Student: A tryptophan sits on a helix in the binding site of our target, the bacterial divalent-cation tolerance protein CutA.

The target is: MVMTTCGTPEEADHIAAALVEWKLAACVQKVRISSTYMWEGRVHHDDEVLLLIKSSTDRVPAVSDTIRSLHSYDLPEIIEVPITGGDPDYLEWIGRMTHPD

The starting binder, a nanobody, is: QVQLVESGGGSAQPGGSLRLSCAVSGSSFRPLAMGWFRQAPGKQRELVARITSIGDRINYADSVKGRFTISRDNGWNTVYLQSNSLKPEDSAVYYCNVLVKFDDGYTISLYWGQGTQVTVSS

Predicted complex (target, then binder):
Amino acid sequence: MVMTTCGTPEEADHIAAALVEWKLAACVQKVRISSTYMWEGRVHHDDEVLLLIKSSTDRVPAVSDTIRSLHSYDLPEIIEVPITGGDPDYLEWIGRMTHPD
Amino acid sequence: QVQLVESGGGSAQPGGSLRLSCAVSGSSFRPLAMGWFRQAPGKQRELVARITSIGDRINYADSVKGRFTISRDNGWNTVYLQSNSLKPEDSAVYYCNVLVKFDDGYTISLYWGQGTQVTVSS
């Protein structure tokens, strides 16, 4: 699974659509979040959209490059979270949707 | 290999115009997205404009909307940035990038140009 965060719902929708259309994700779930972080010596509070990107491990480099291409920030949040198990039929579906026929 | 060659940078006066070009060359790939980013000294690199192969969807940074126009040729071999009504804050190194899909139907990679300087006198 890959996680990234967008500043707007419009950006989140665009990235999600591209990842699915280009066979880089089987599913992209969008979650509205509130973020608190330190930046340039100050604490910031922003409303953002978290993307939960269901993909295969071998696709992660291409997912990362796609996010970097489409994201408005030079240093976007891109975090890989390994899926260590799950329903076999669901995991197989992720594999099929992220690889050429 | 994918190669990017940027051109059209240089100096302008406030209110002036520049047309940036980025030529994409190589074999055995198809472009999926092309974009322009910029970086001023001491600042983070930021998106300026992007066009994608999904219905030619275009995105602009708020700071350039109405002044800059991204376009491409029919073959996706060149991306352009028409930069009008230039301001001193537009001064930066402008980078093009391209997201490509290779003919193996599987490999997708992002490539960056070397950058071209745009300087708008104050």

Tutor: All structures and outcomes here are computed, and none is confirmed by experiment. Numbering is sequential along each chain, rather than by antibody convention.

Student: The first trial changes the binder's tyrosine 106 to asparagine. This CDR3 residue hydrogen-bonds to the target's Asp58 and Arg59 and lies against Arg59, His99 and Pro100. True or false: both designs should bind about equally?

Tutor: False; the variant is predicted to bind worse, so the start remains the parent sequence. No reliable pose emerges. Asparagine probably cannot cover the surface that the ring does.

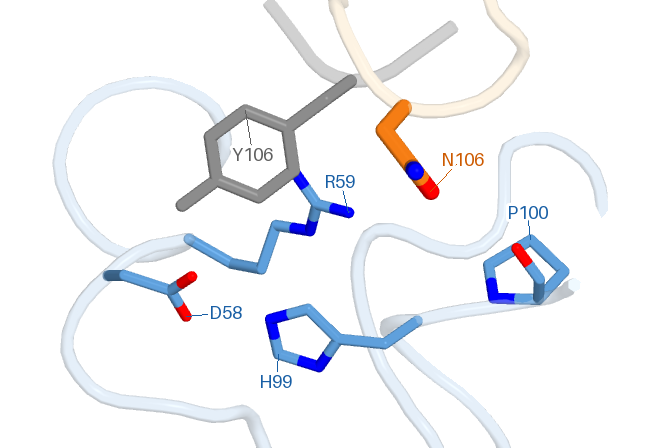
Tyrosine 106 (gray) to asparagine (orange), with target Asp58, Arg59, His99 and Pro100 (blue). Throughout, dashed lines are the polar contacts of just the one model drawn; the description keeps to bonds found in a majority of the models.

Student: Does leucine 99 to lysine strengthen binding? This CDR3 leucine nestles among the target's Trp22, Asp65, Thr66 and Ser69.

Tutor: No, predicted binding gets far weaker, and the binder's placement is uncertain. Burying a charge there is probably costly, even near Asp65.

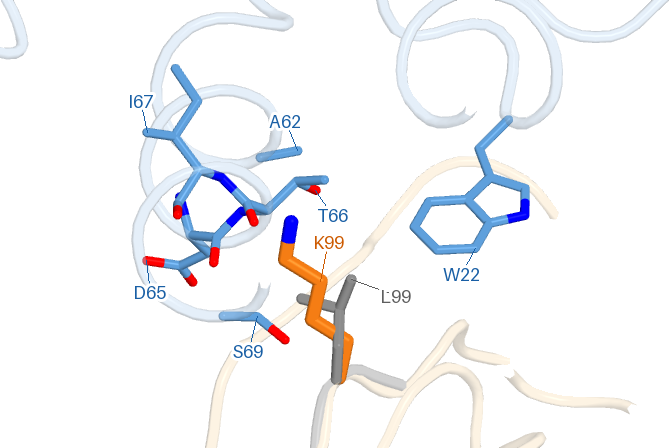
Leucine 99 to lysine, overlaid on the parent's pose, with target Trp22, Asp65, Thr66 and Ser69.

Student: Would I regret ordering arginine 57 to phenylalanine, in CDR2? The arginine touches and hydrogen-bonds to the target's His14.

Tutor: No, predicted binding improves, and this becomes the parent sequence. Phe57 loses the hydrogen bond but still rests on His14. An aromatic ring may suit the histidine better than a flexible, charged chain.

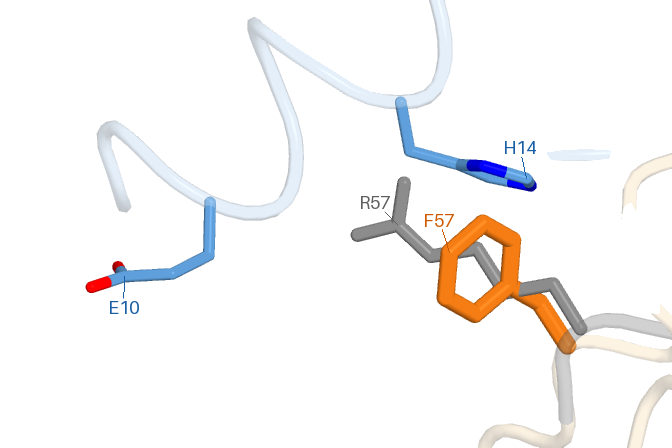
Arginine 57 to phenylalanine, with target Glu10 and His14.

Student: Does combining serine 53 to arginine, lysine 101 to leucine and serine 109 to lysine cost anything? Ser53 in CDR2 and Lys101 in CDR3 graze the target's Trp22, while Ser109 in CDR3 grazes its Asp65.

Tutor: No cost; predicted binding holds, and the parent sequence stays. Arg53 and Leu101 make no lasting contact, and Lys109 only brushes Asp65, suggesting peripheral positions. The binder's Gln44 gains contact with target Asp74, and its Thr52 with target Trp22 and Leu70, without evident benefit.

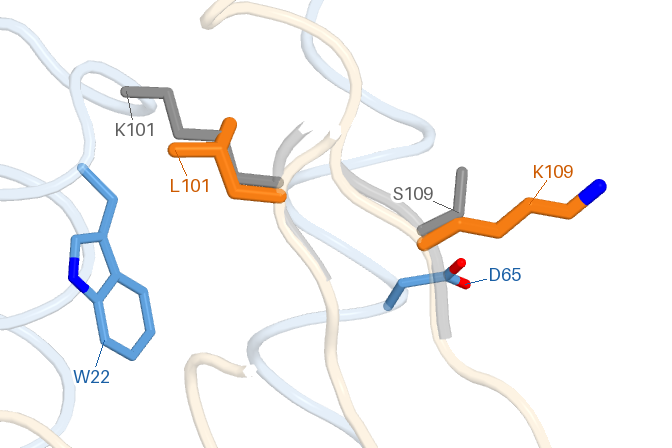
Serine 109 to lysine and lysine 101 to leucine, with target Trp22 and Asp65.

Student: After serine 53 to valine, leucine 99 to tyrosine and aspartate 104 to serine, does binding go down? Leu99 presses on the target's Trp22, Ser53 skims it, and Asp104 in CDR3 skims target Pro100.

Tutor: Yes, it falls sharply in the prediction, leaving no dependable pose. Tyrosine may crowd the leucine's niche, but this trial cannot separate the mutations.

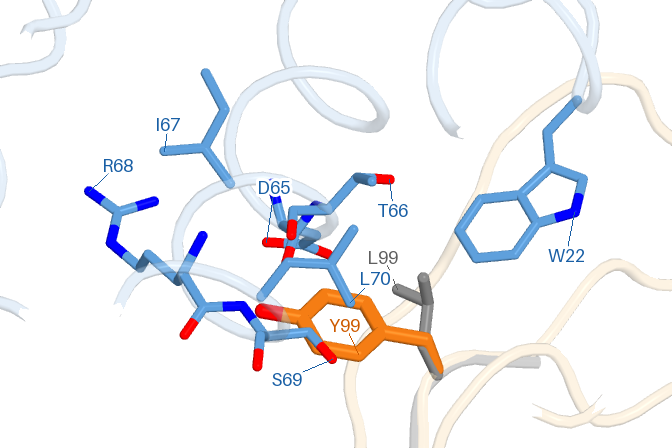
Leucine 99 to tyrosine, overlaid on the parent's pose, with target Trp22, Asp65, Thr66 and Ser69.

Student: Rate leucine 110 to isoleucine as positive, negative or null for affinity. This CDR3 leucine touches the target's Asp65, Arg68 and Ser69, and its backbone hydrogen-bonds to Asp65.

Tutor: Negative, the prediction says. Ile110 still touches Asp65 and Ser69 but loses Arg68 and the hydrogen bond. Branching nearer the backbone may spoil the fit against this helix.

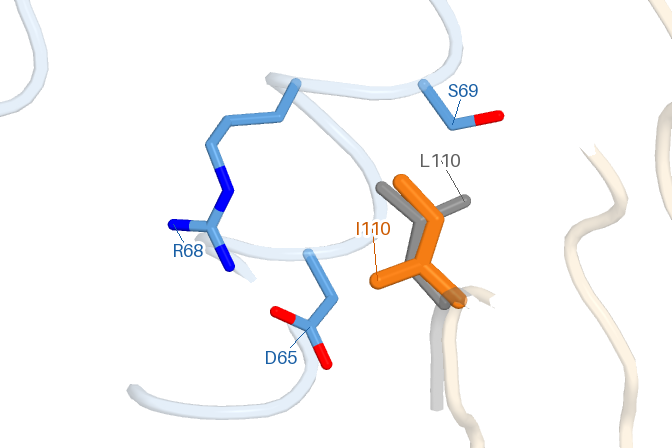
Leucine 110 to isoleucine, with target Asp65, Arg68 and Ser69.

Student: Take leucine 32 to glycine in CDR1, with serine 53 to leucine and leucine 99 to phenylalanine. Both original leucines lean on the target's Trp22, which the serine grazes. True or false: binding stays about equal?

Tutor: False; predicted binding is far worse, with no clear docking. Lost packing at 32 and crowding at 99 could each contribute.

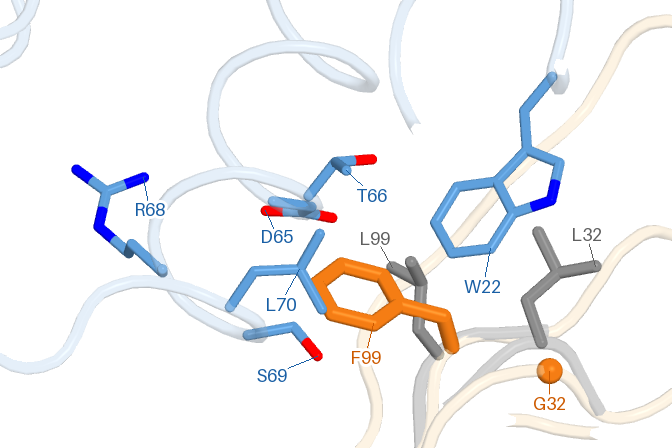
Leucine 99 to phenylalanine and leucine 32 to glycine, overlaid on the parent's pose, with target Trp22, Thr66 and Ser69.

Student: Does tyrosine 106 to glutamine strengthen binding? The tyrosine still meets the target's Asp58, Arg59, His99 and Pro100.

Tutor: No, modelled binding gets far weaker, and the contacts are uncertain. As with asparagine, a polar amide seems a poor substitute for the ring.

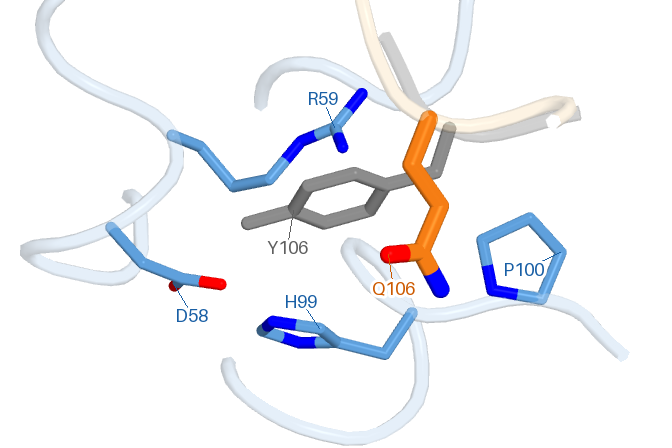
Tyrosine 106 to glutamine, with target Asp58, Arg59, His99 and Pro100.

Student: Would I regret ordering serine 53 to arginine, isoleucine 54 to leucine and serine 109 to lysine? Ile54 in CDR2 sits against the target's Ala18, Glu21 and Trp22; the serines hardly reach the target.

Tutor: No, predicted binding improves, and all three enter the parent sequence. Leu54 covers target Ala17, Ala18 and Glu21, while the binder's Thr52 picks up Trp22. Arg53 and Lys109 remain marginal. Leucine may fit the small alanines better, though no trial isolates it.

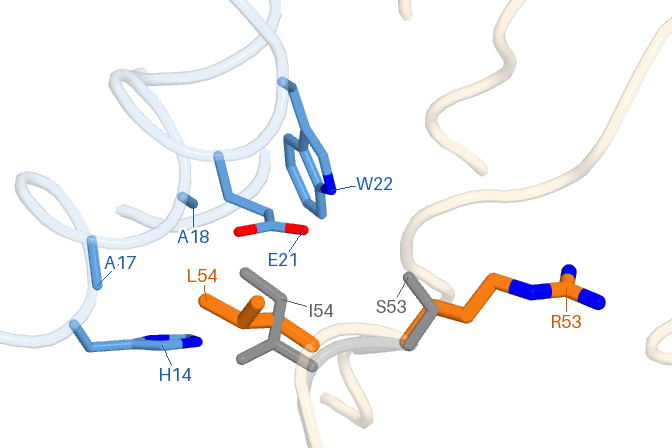
Isoleucine 54 to leucine and serine 53 to arginine, with target Ala17, Ala18, Glu21 and Trp22.

Student: Does leucine 99 to phenylalanine with tyrosine 106 to valine cost anything? The originals occupy the target's Trp22 and Arg59 patches, respectively.

Tutor: Yes, much predicted binding is lost, and no convincing pose remains. Phenylalanine may be too bulky and valine too small.

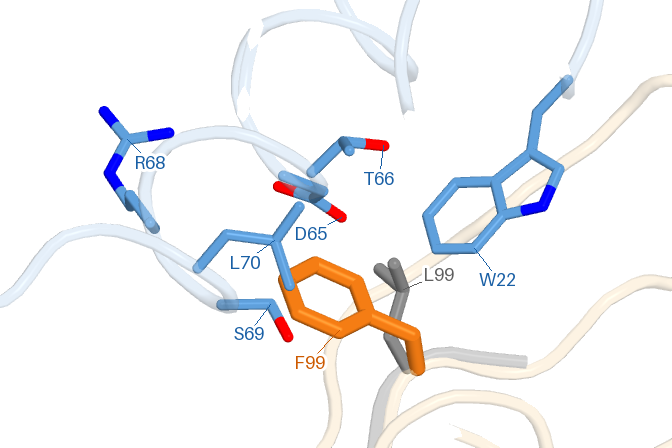
Leucine 99 to phenylalanine, overlaid on the parent's pose, with target Trp22, Asp65, Thr66 and Ser69.

Student: After leucine 32 to phenylalanine, arginine 50 to tyrosine and threonine 52 to glutamine, does binding go down? Leu32 touches the target's Trp22. In CDR2, Arg50 hydrogen-bonds to the target backbone at Ser69, Leu70 and His71, while Thr52 hydrogen-bonds to target His14 and touches Trp22 and Leu70.

Tutor: Yes, predicted binding drops steeply, with the placement unresolved. One possible cause is that tyrosine cannot reproduce arginine's spread of hydrogen bonds to backbone carbonyls.

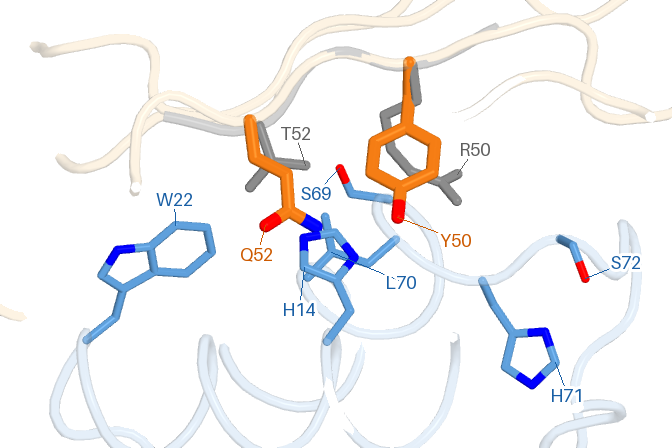
Arginine 50 to tyrosine and threonine 52 to glutamine, overlaid on the parent's pose, with target His14, Ser69, Leu70 and His71.

Student: Rate arginine 50 to threonine, threonine 52 to arginine and leucine 54 to tyrosine together. The originals meet the target around Leu70, His14 and Ala18, respectively.

Tutor: Strongly negative for predicted affinity, with no trustworthy pose. An arginine at 52 may not reach the same carbonyls, and both enlarged side chains could clash.

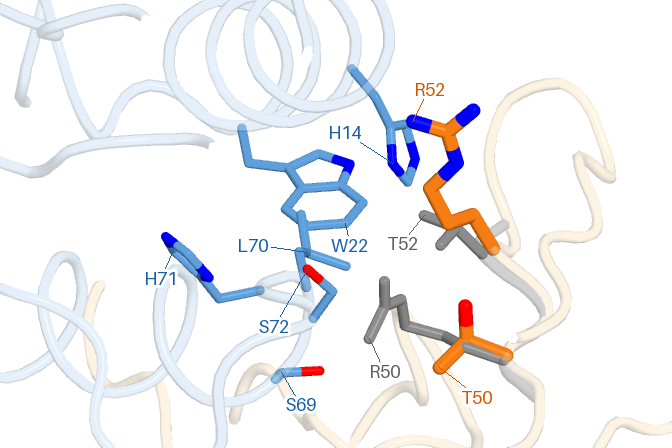
Threonine 52 to arginine and arginine 50 to threonine, overlaid on the parent's pose, with target His14, Trp22 and Leu70.

Student: Phenylalanine 102 to tyrosine alters a CDR3 residue with no persistent target contact. True or false: binding stays about equal?

Tutor: True, as predicted, and the parent sequence stays. Tyr102 finds no partner either, so its hydroxyl probably matters little. The binder's Arg50 loses its packing against target Ser69 without apparent cost.

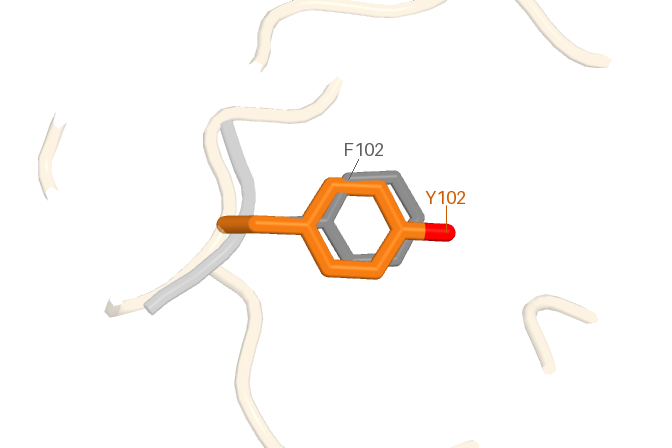
Phenylalanine 102 to tyrosine, with no target residue close enough to draw.

Student: Does arginine 50 to phenylalanine with leucine 99 to proline strengthen binding? Both originals grip the target helix carrying Ser69.

Tutor: No, computed binding gets far weaker, and the docking is unsettled. Phenylalanine's side chain cannot donate hydrogen bonds, and proline may distort CDR3; either could be responsible.

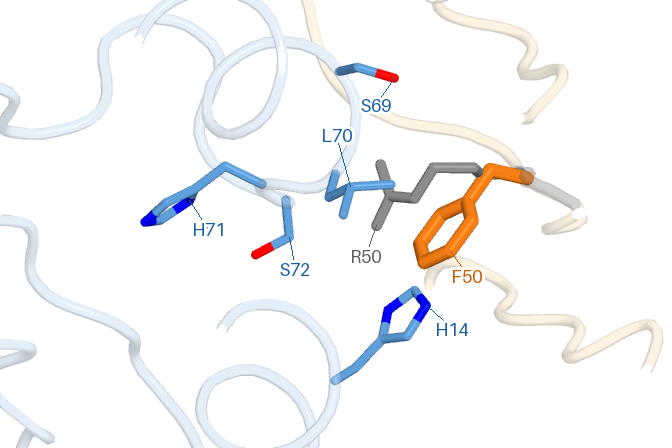
Arginine 50 to phenylalanine, overlaid on the parent's pose, with target Ser69, Leu70 and His71.

Student: Would I regret ordering alanine 33 to phenylalanine, leucine 54 to tryptophan and tyrosine 106 to leucine? Ala33 in CDR1 brushes the target's Ser69 and Leu70, Leu54 covers its alanines, and Tyr106 its Arg59 patch.

Tutor: Probably; predicted binding gets far worse, without a credible pose. The new rings may crowd the interface while a useful one is lost at 106.

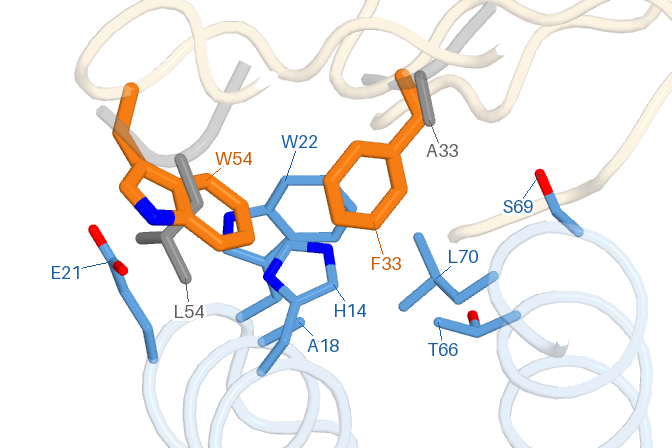
Leucine 54 to tryptophan and alanine 33 to phenylalanine, with target Ala18, Glu21, Ser69 and Leu70.

Student: Does methionine 34 to leucine in CDR1, with lysine 101 to leucine, cost anything? Neither original steadily touches the target.

Tutor: No, it gains predicted binding, and both join the parent sequence. Neither leucine makes steady contact either, so the contacts do not explain the gain.

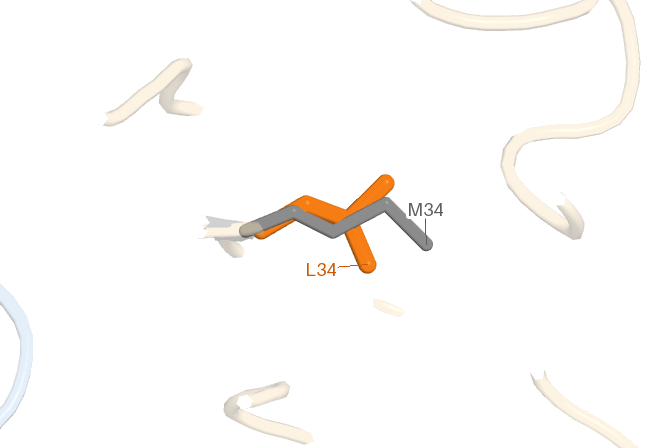
Methionine 34 to leucine, with no target residue close enough to draw.

Student: Which design is best overall?

Tutor: That one, carrying Leu34, Arg53, Leu54, Phe57, Leu101 and Lys109. It is predicted to bind far better than the start, with moderate confidence in its interface.

Its sequence is: QVQLVESGGGSAQPGGSLRLSCAVSGSSFRPLALGWFRQAPGKQRELVARITRLGDFINYADSVKGRFTISRDNGWNTVYLQSNSLKPEDSAVYYCNVLVLFDDGYTIKLYWGQGTQVTVSS

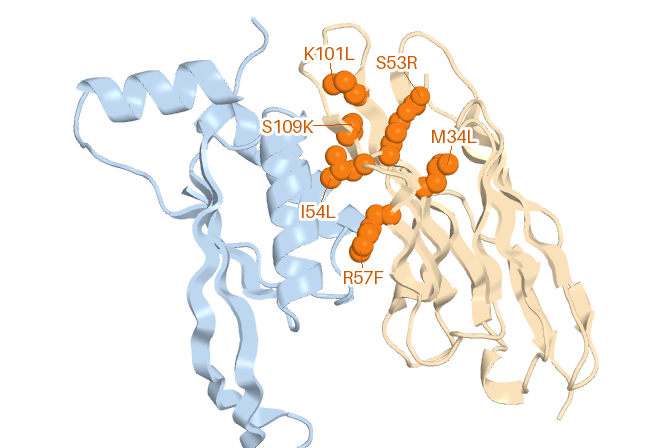
The final complex, with the target pale blue, the binder pale orange and mutated side chains as orange spheres.

Student: What does this target want from a binder?

Tutor: The predictions favor keeping binder Leu99 beside target Trp22, Tyr106 against target Arg59, His99 and Pro100, and Leu110 along target Asp65 and Arg68. They also favor phenylalanine over arginine at 57, against target His14.

On the weaker evidence of combined mutations, they favor binder Arg50 for hydrogen bonds to the target backbone, compact Thr52, Leu32 against the tryptophan and Leu54 over the alanines. They argue against charge or rings at 99, amides at 106, isoleucine at 110 and, less certainly, bulky side chains at 33, 52 and 54.